The target is a DUF559 domain-containing protein from Candidatus Wolfebacteria.

Target sequence: MFEVKVFFAEIKEKIQRRNELLPWQRLKLGKERESMVESALQKLKDECLIKDFLPTKNLSWADVIKGVDFFIVYVSKKYRKYRICRLNVTGRGWVELKKRQHPENQIIFVDLGETQESIKNKILRAIAAQENWKH

Starting minibinder sequence: MPRRFRRFLRRNFSREERERIRRFFRRFLRLLARIGRYARGSEGARQILTQYAKRFLVFVFRRSKSVSESEREEVRDEFLSELERLFR

Here is the predicted structure of the unmutated complex.
């Protein structure tokens, strides 16, 4: 049974909590997502599905990096060369904004409960999208 | 570090600011060197190297208000030429 008032109160609370997270809480969640993605990237590298990946986590100047969390080196079948996918890892609801801000980057959302296999598939789809990117 | 770029930094930034720029540049150069291992087989990787080097210079020039366009171009050309030699 669905109580309409309770349902809307729960939705409103979720929206407020998302918007009112403390800065250190958002940083911690972002670091967890990046760690999950890094583990999936290592698996893809071990399986020879990508050539290499390079995290940007030790670089401090966001204006230079422009929202890239990982560089992924892959072998382009179309161009028969190494190409680079610029990957940005984000939370729920930010994908479209990040795509508008950085159209050259591939943006993936990672849920904190997401399996490694699901994350690997998102990365492979991002590489496929990069392969079709003209820039 | 290219000579013209080093002189530019001395003219336009405090010692503390120069040290922050050098620290970022060293870390950034290590990242570019890893990308550069793949650039020999890829024009796309070379374009990415050049793109990020240009972004770095724009960021640094933007924080300096006293450099002429001619001086910016000279510093940029030297910097990119030396970077290309390192990753050839």
């Amino acid at each position: 049974m669905f109580e309409v008032k309770v349902f809307f109160a729960e939705i409103k609370e979720k929206i407020q909590r998302r918007n009112e997270l403390l800065p250190w809480q958002r940083l911690k969640l972002g670091k967890e997502r990046e760690s999950m993605v890094e583990s999936a990237l290592q698996k893809l590298k071990d399986e020879c599905l990508i050539k290499d990946f390079l995290p940007t986590k030790n670089l401090s100047w966001a204006d230079v990096i422009k929202g890239v969390d990982f560089f992924i080196v892959y072998v382009s079948k179309k161009y028969r060369k190494y190409r680079i996918c610029r990957l940005n890892v984000t939370g729920r609801g930010w994908v479209e904004l990040k795509k508008r801000q950085h159209p050259e980057n591939q943006i993936i959302f990672v849920d904190l409960g997401e399996t490694q296999e699901s994350i690997k598939n998102k990365i492979l789809r991002a590489i496929a999208a990069q392969e079709n990117w003209k820039h | 570090m290219p000579r013209r770029f080093r002189r530019f930094l001395r003219r336009n930034f405090s010692r503390e600011e120069r040290e922050r720029i050098r620290r970022f540049f060293r870390r950034f150069l290590r990242l570019l060197a890893r990308i550069g291992r793949y650039a020999r087989g890829s024009e796309g990787a070379r374009q990415i190297l050049t793109q990020y080097a240009k972004r770095f210079l724009v960021f640094v020039f933007r924080r300096s208000k006293s450099v002429s366009e001619s001086e910016r171009e000279e510093v940029r050309d030297e910097f990119l030429s030396e970077l290309e030699r390192l990753f050839r």

All structures and changes in binding described here come from computation, not measurement.

## Candidate 1: L32F

With the substitution L32F, the binder is predicted to bind about as tightly as before. Leu32, in its second helix, has no steady contact, whereas phenylalanine reaches the target's Phe71. However, binder Phe28 loses the target's Val64, which may offset the gain. The starting sequence remains the working design.

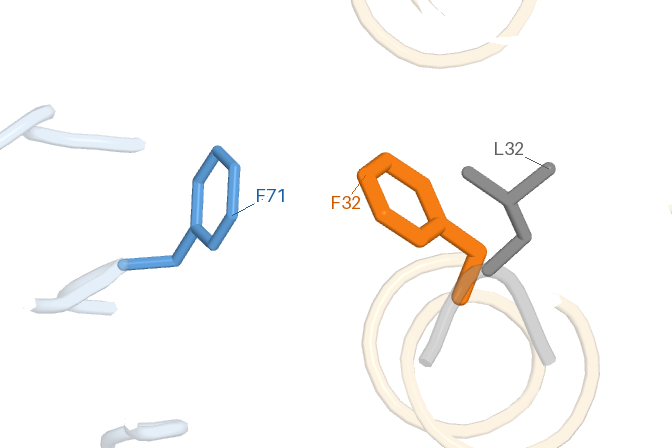
L32F beside target Phe71, with the old side chain gray, the new one orange and target residues blue. Here and below, any dashes link polar atoms that lie close in one sampled model; a bond that most other predictions lack is treated as absent in the text.

## Candidate 2: F28L

F28L is predicted to tighten binding. Phe28 rests against the target's Val64 alone, while leucine also meets Leu59 and Ile65. The smaller, branched side chain probably fits this hydrophobic patch better. Although binder Ser42 and Arg55 lose contacts, this candidate becomes the working design.

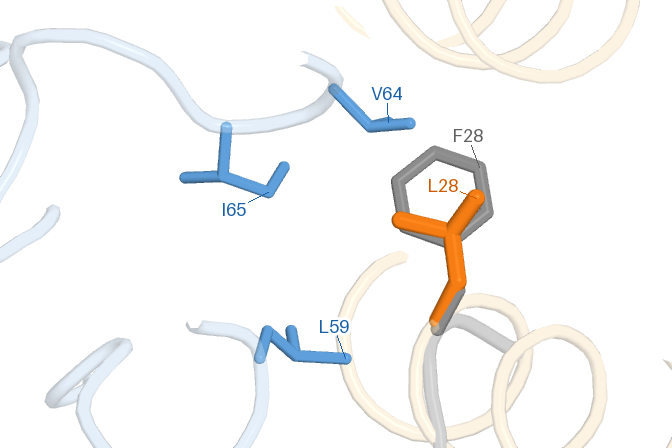
F28L with target Leu59, Val64 and Ile65.

## Candidate 3: R55G

Weaker binding is predicted for R55G. Arg55, in the third helix, lies against the target's Val64, which glycine only grazes. Lost packing and glycine's low helix propensity may contribute here, despite new contacts elsewhere. Arg55 stays.

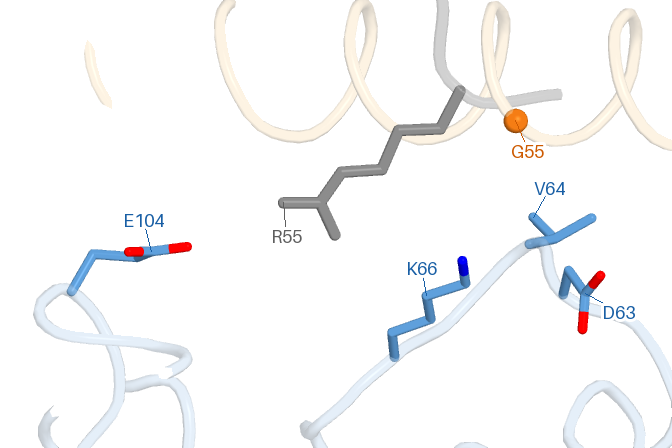
R55G with target Asp63, Val64, Lys66 and Glu104.

## Candidate 4: Q51D

Q51D leaves predicted binding essentially unchanged. In the third helix, Gln51 hydrogen-bonds to the target's Arg86, and aspartate forms a salt bridge instead. Burying charge costs favorable interactions with water, which may explain why the ion pair brings no advantage. Gln51 is retained.

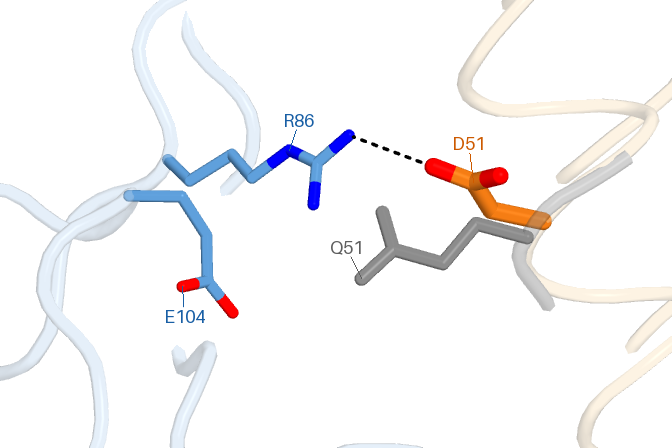
Q51D with target Arg86 and Glu104.

## Candidate 5: L28M

The L28M candidate is predicted to bind more weakly. Leucine fits against the target's Leu59, Val64 and Ile65, but methionine merely brushes the first two. Since leucine also outperforms phenylalanine, shape seems to matter beyond hydrophobicity. Leu28 stays.

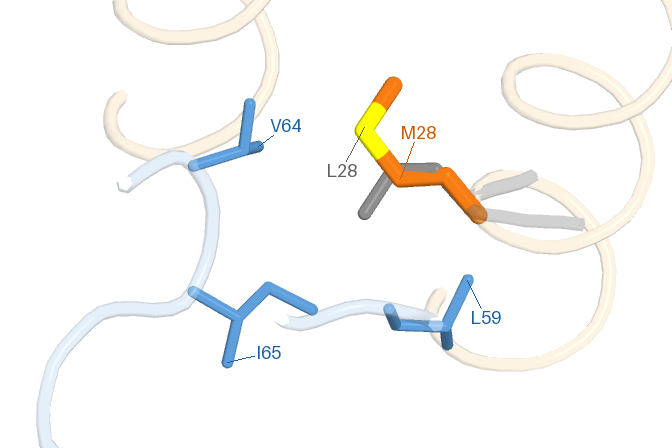
L28M with target Leu59, Val64 and Ile65.

## Candidate 6: R62L

R62L makes no appreciable difference to predicted binding. In the working design, Arg62 of the third helix hardly reaches the target's Asp63, and leucine finds no lasting partner. There is apparently little to lose, and the substitution is set aside.

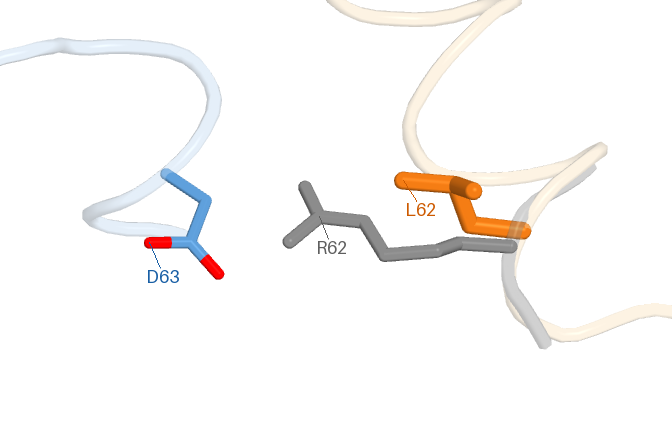
R62L with target Asp63.

## Candidate 7: F24E

With F24E, binding is predicted to weaken. Phe24, in the second helix, covers the target's Leu59, Trp61 and Val64, while glutamate keeps only Trp61. A carboxylate is probably a poor match for this nonpolar surface, and new polar contacts elsewhere do not compensate. Phe24 stays.

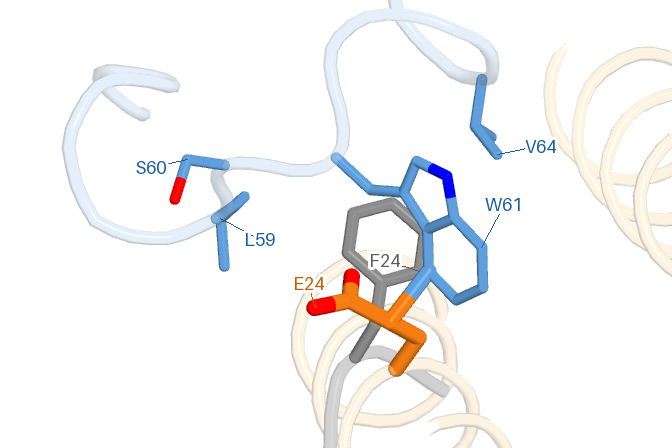
F24E with target Leu59, Ser60, Trp61 and Val64.

## Candidate 8: F24M, I35D, F59H

Together, F24M, I35D and F59H are predicted to bind far more weakly, and no reliable complex emerges. The original residues all make nonpolar contacts: Phe24 with the target's loop around Trp61, Ile35 with its Leu54, Phe71 and Ile84, and Phe59 with its Trp61 and Ala62. Burying aspartate could be costly, but the effects cannot be separated. None is kept.

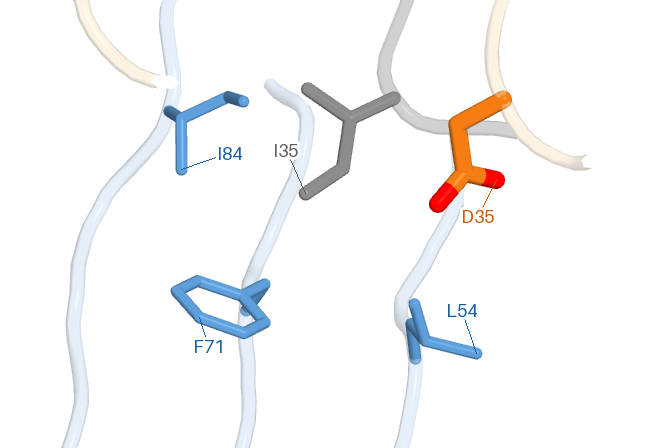
I35D with target Leu54, Phe71 and Ile84.

## Candidate 9: R27E

R27E is predicted to bind more weakly. Arg27, in the second helix, skims the target's Asn58 and Leu59. Glutamate lies against Leu59 and hydrogen-bonds to the side chain and backbone of Ser60, but binder Phe24 loses its hold on Leu59. The new bonds may not repay that loss, and Arg27 stays.

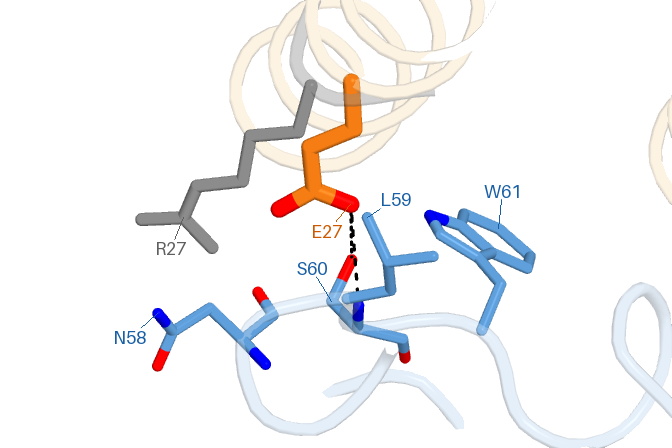
R27E with target Asn58, Leu59, Ser60 and Trp61.

## Candidate 10: F24W, L31I, Y38H

Much weaker binding is predicted for F24W, L31I and Y38H combined, with no dependable placement of the binder. Besides Phe24's contacts, this puts at risk Leu31's packing with the target's Leu54, Leu59 and Phe71, and Tyr38's with its Lys51, Asp52 and Val73, including a hydrogen bond to Asp52. Reshaping so much of the second helix may spoil the fit, though no single cause is identifiable. All three are discarded.

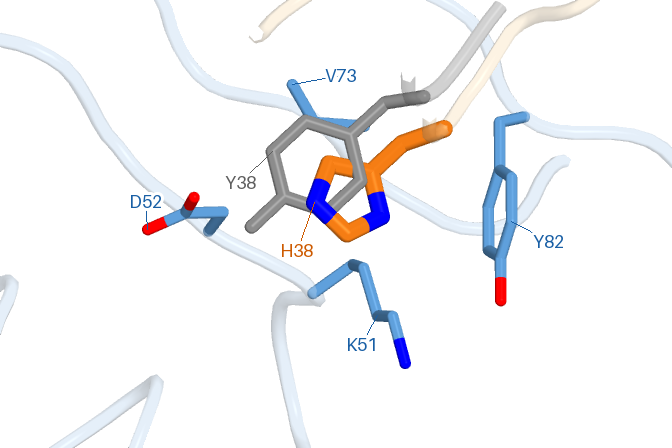
Y38H with target Lys51, Asp52, Val73 and Tyr82.

## Candidate 11: I35W

I35W sharply weakens predicted binding. Isoleucine sits against the target's Leu54, Phe71 and Ile84. Tryptophan gives up Ile84, adds Phe53 and Val73, and hydrogen-bonds to Asp52. Yet the binder shifts, pulling its Phe24 off the target's Leu59 and Val64, and its Leu31 off Phe71. The ring is probably too bulky, so Ile35 stays.

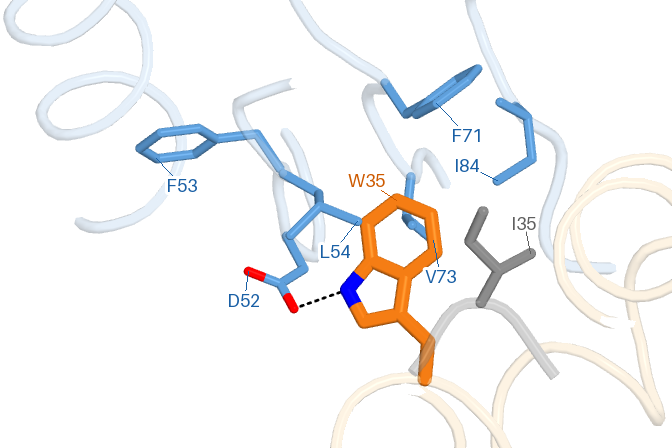
I35W with target Asp52, Phe53, Leu54, Phe71, Val73 and Ile84.

## Candidate 12: Y52K

The Y52K candidate is predicted to bind far more weakly, and its position on the target is uncertain. From the third helix, Tyr52 contacts the target's Val64, Ile65 and Phe71. Lysine probably cannot replace that broad ring, and it would bring positive charge near the target's Arg86. Tyr52 is retained.

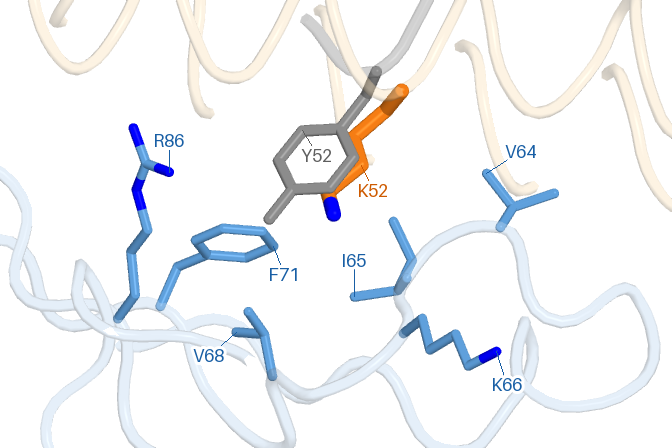
Y52K with target Val64, Ile65, Lys66, Val68, Phe71 and Arg86.

## Candidate 13: R20E, F24T, F59P

Combining R20E, F24T and F59P greatly weakens predicted binding and yields no trustworthy arrangement. Arg20 only grazes the target's Trp61, but Phe24 and Phe59 both rest on it. Removing both rings while placing proline in a helix could explain the result, although the contributions are unresolved. The working design is unchanged.

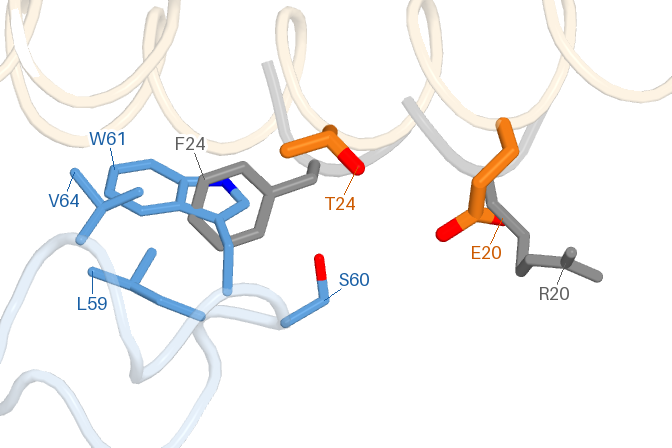
F24T and R20E with target Leu59, Ser60, Trp61 and Val64.

## Candidate 14: I35L

Predicted binding holds steady with I35L. Leucine keeps the target's Leu54 but loses Phe71 and Ile84. Given the tryptophan result, a nonpolar side chain of suitable size seems more important than these exact contacts. Ile35 stays.

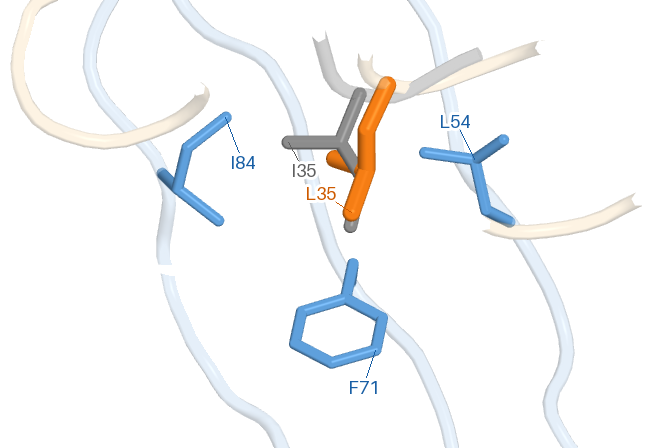
I35L with target Leu54, Phe71 and Ile84.

## Candidate 15: S42N

S42N is predicted to bind more tightly. Ser42, in the loop between the second and third helices, scarcely meets the target's Tyr82. Asparagine hydrogen-bonds to that residue's backbone and lies against Lys81, while binder Tyr52 gains a hydrogen bond to the target's Arg86. The longer amide probably reaches the strand more readily. This becomes the working design.

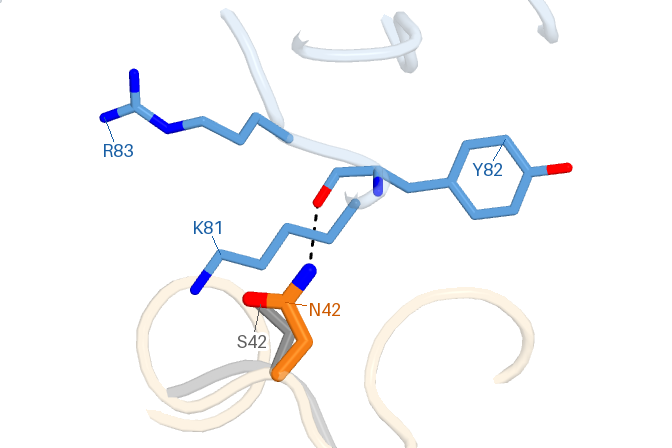
S42N with target Lys81, Tyr82 and Arg83.

## Candidate 16: R27L, I35L, N42K

The combination of R27L, I35L and N42K is predicted to bind more weakly. Position 27 moves from the target's Asn58 to Leu59, position 35 loses Ile84, and lysine makes neither of Asn42's contacts. Binder Phe24 also loses packing, and Arg55 approaches the target's like-charged Arg86. Since I35L alone was neutral earlier, the other substitutions are likelier causes. None is adopted.

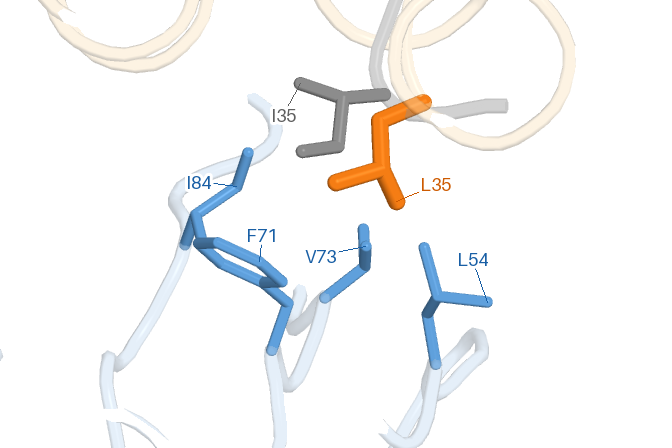
I35L with target Leu54, Phe71, Val73 and Ile84.

## Candidate 17: I48V

For I48V, the prediction is weaker binding. Ile48, in the third helix, presses against the target's Ile84 and Arg86, whereas valine only brushes Phe71 and Arg86. One carbon fewer apparently leaves the side chain too short, and Ile48 stays.

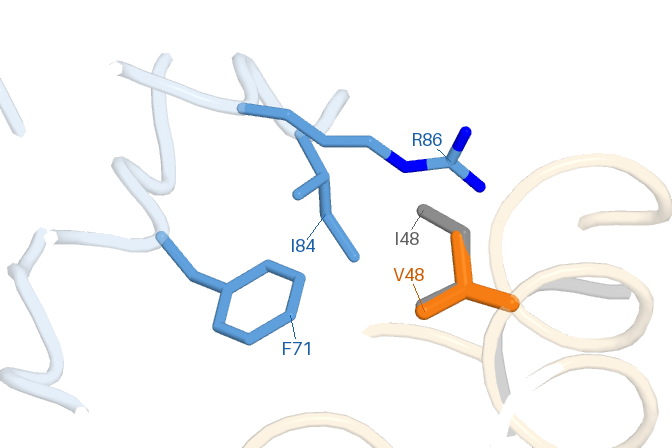
I48V with target Phe71, Ile84 and Arg86.

## Candidate 18: I35L, R55G, F56H

With I35L, R55G and F56H, predicted binding is about the same. Position 35 loses the target's Ile84, positions 55 and 56 leave Val64, and histidine meets Lys66. R55G was unfavorable alone, so its cost seems to depend on context. A new salt bridge from binder Arg37 to the target's Asp52 might compensate, but the contacts do not settle this. The working design stands.

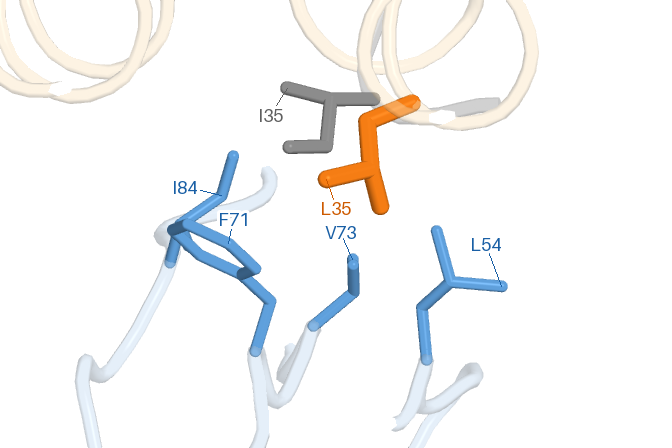
I35L with target Leu54, Phe71, Val73 and Ile84.

## Candidate 19: G44Q, A45P, F59G

Tighter binding is predicted for G44Q, A45P and F59G together. Gly44 has no steady contact, but glutamine lies along the target's Arg83 and Ile84 and hydrogen-bonds to the latter's backbone. Proline, often tolerated near a helix's start, meets Ile84 more fully than alanine does. Gly59 largely gives up the target's Trp61 and Ala62, but binder Phe56, Val60 and Arg63 now reach Trp61. These gains may outweigh the losses, which include binder Tyr38's hydrogen bond to the target's Asp52. No substitution can be credited individually, and all three are kept.

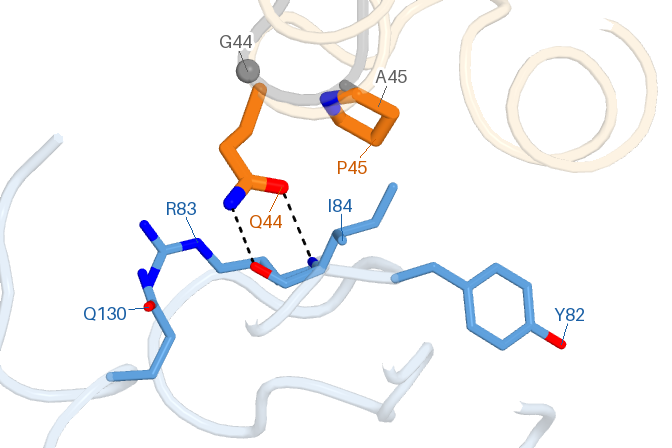
G44Q and A45P with target Tyr82, Arg83, Ile84 and Gln130.

## What the predictions favor

The best design carries F28L, S42N, G44Q, A45P and F59G, and is predicted to bind far more tightly than the starting binder.

Final sequence: MPRRFRRFLRRNFSREERERIRRFFRRLLRLLARIGRYARGNEQPRQILTQYAKRFLVGVFRRSKSVSESEREEVRDEFLSELERLFR

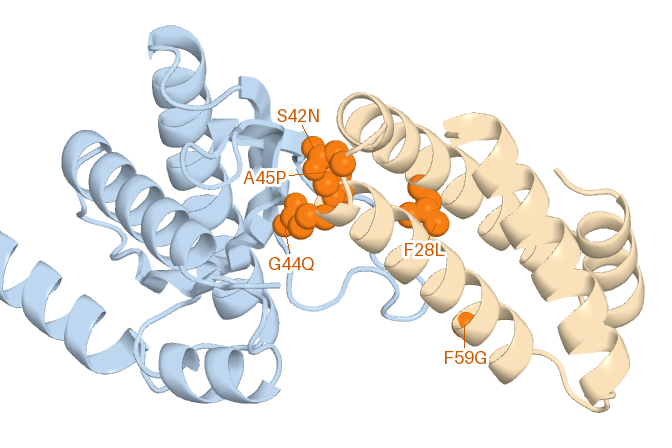
The final complex, with the target pale blue, the binder pale orange and side chains that differ from the start as orange spheres.

The predictions favor well-fitted nonpolar packing on two adjoining target surfaces. The loop bearing Leu59, Trp61, Val64 and Ile65 suits aromatic binder residues at 24 and 52. Leucine is preferred at binder position 28, although it is not a steady contact in the final model. The target's Leu54, Phe71 and Ile84 suit medium aliphatic side chains: the binder's Leu31, isoleucine or leucine at 35, and isoleucine rather than valine at 48.

Around this core, the predictions favor amides that reach the target's backbone, namely Asn42 at Tyr82 and Gln44, tested only in combination, at Ile84. Binder Gln51 or Asp51 pairs with the target's Arg86, while binder Arg34 bridges to Asp52 and Tyr38 rests on Lys51, Val73 and Tyr82.

The changes to avoid are charge in place of the rings at 24 and 52, excess bulk at 35, and new contacts, such as those of Glu27, that come at the expense of Phe24's packing.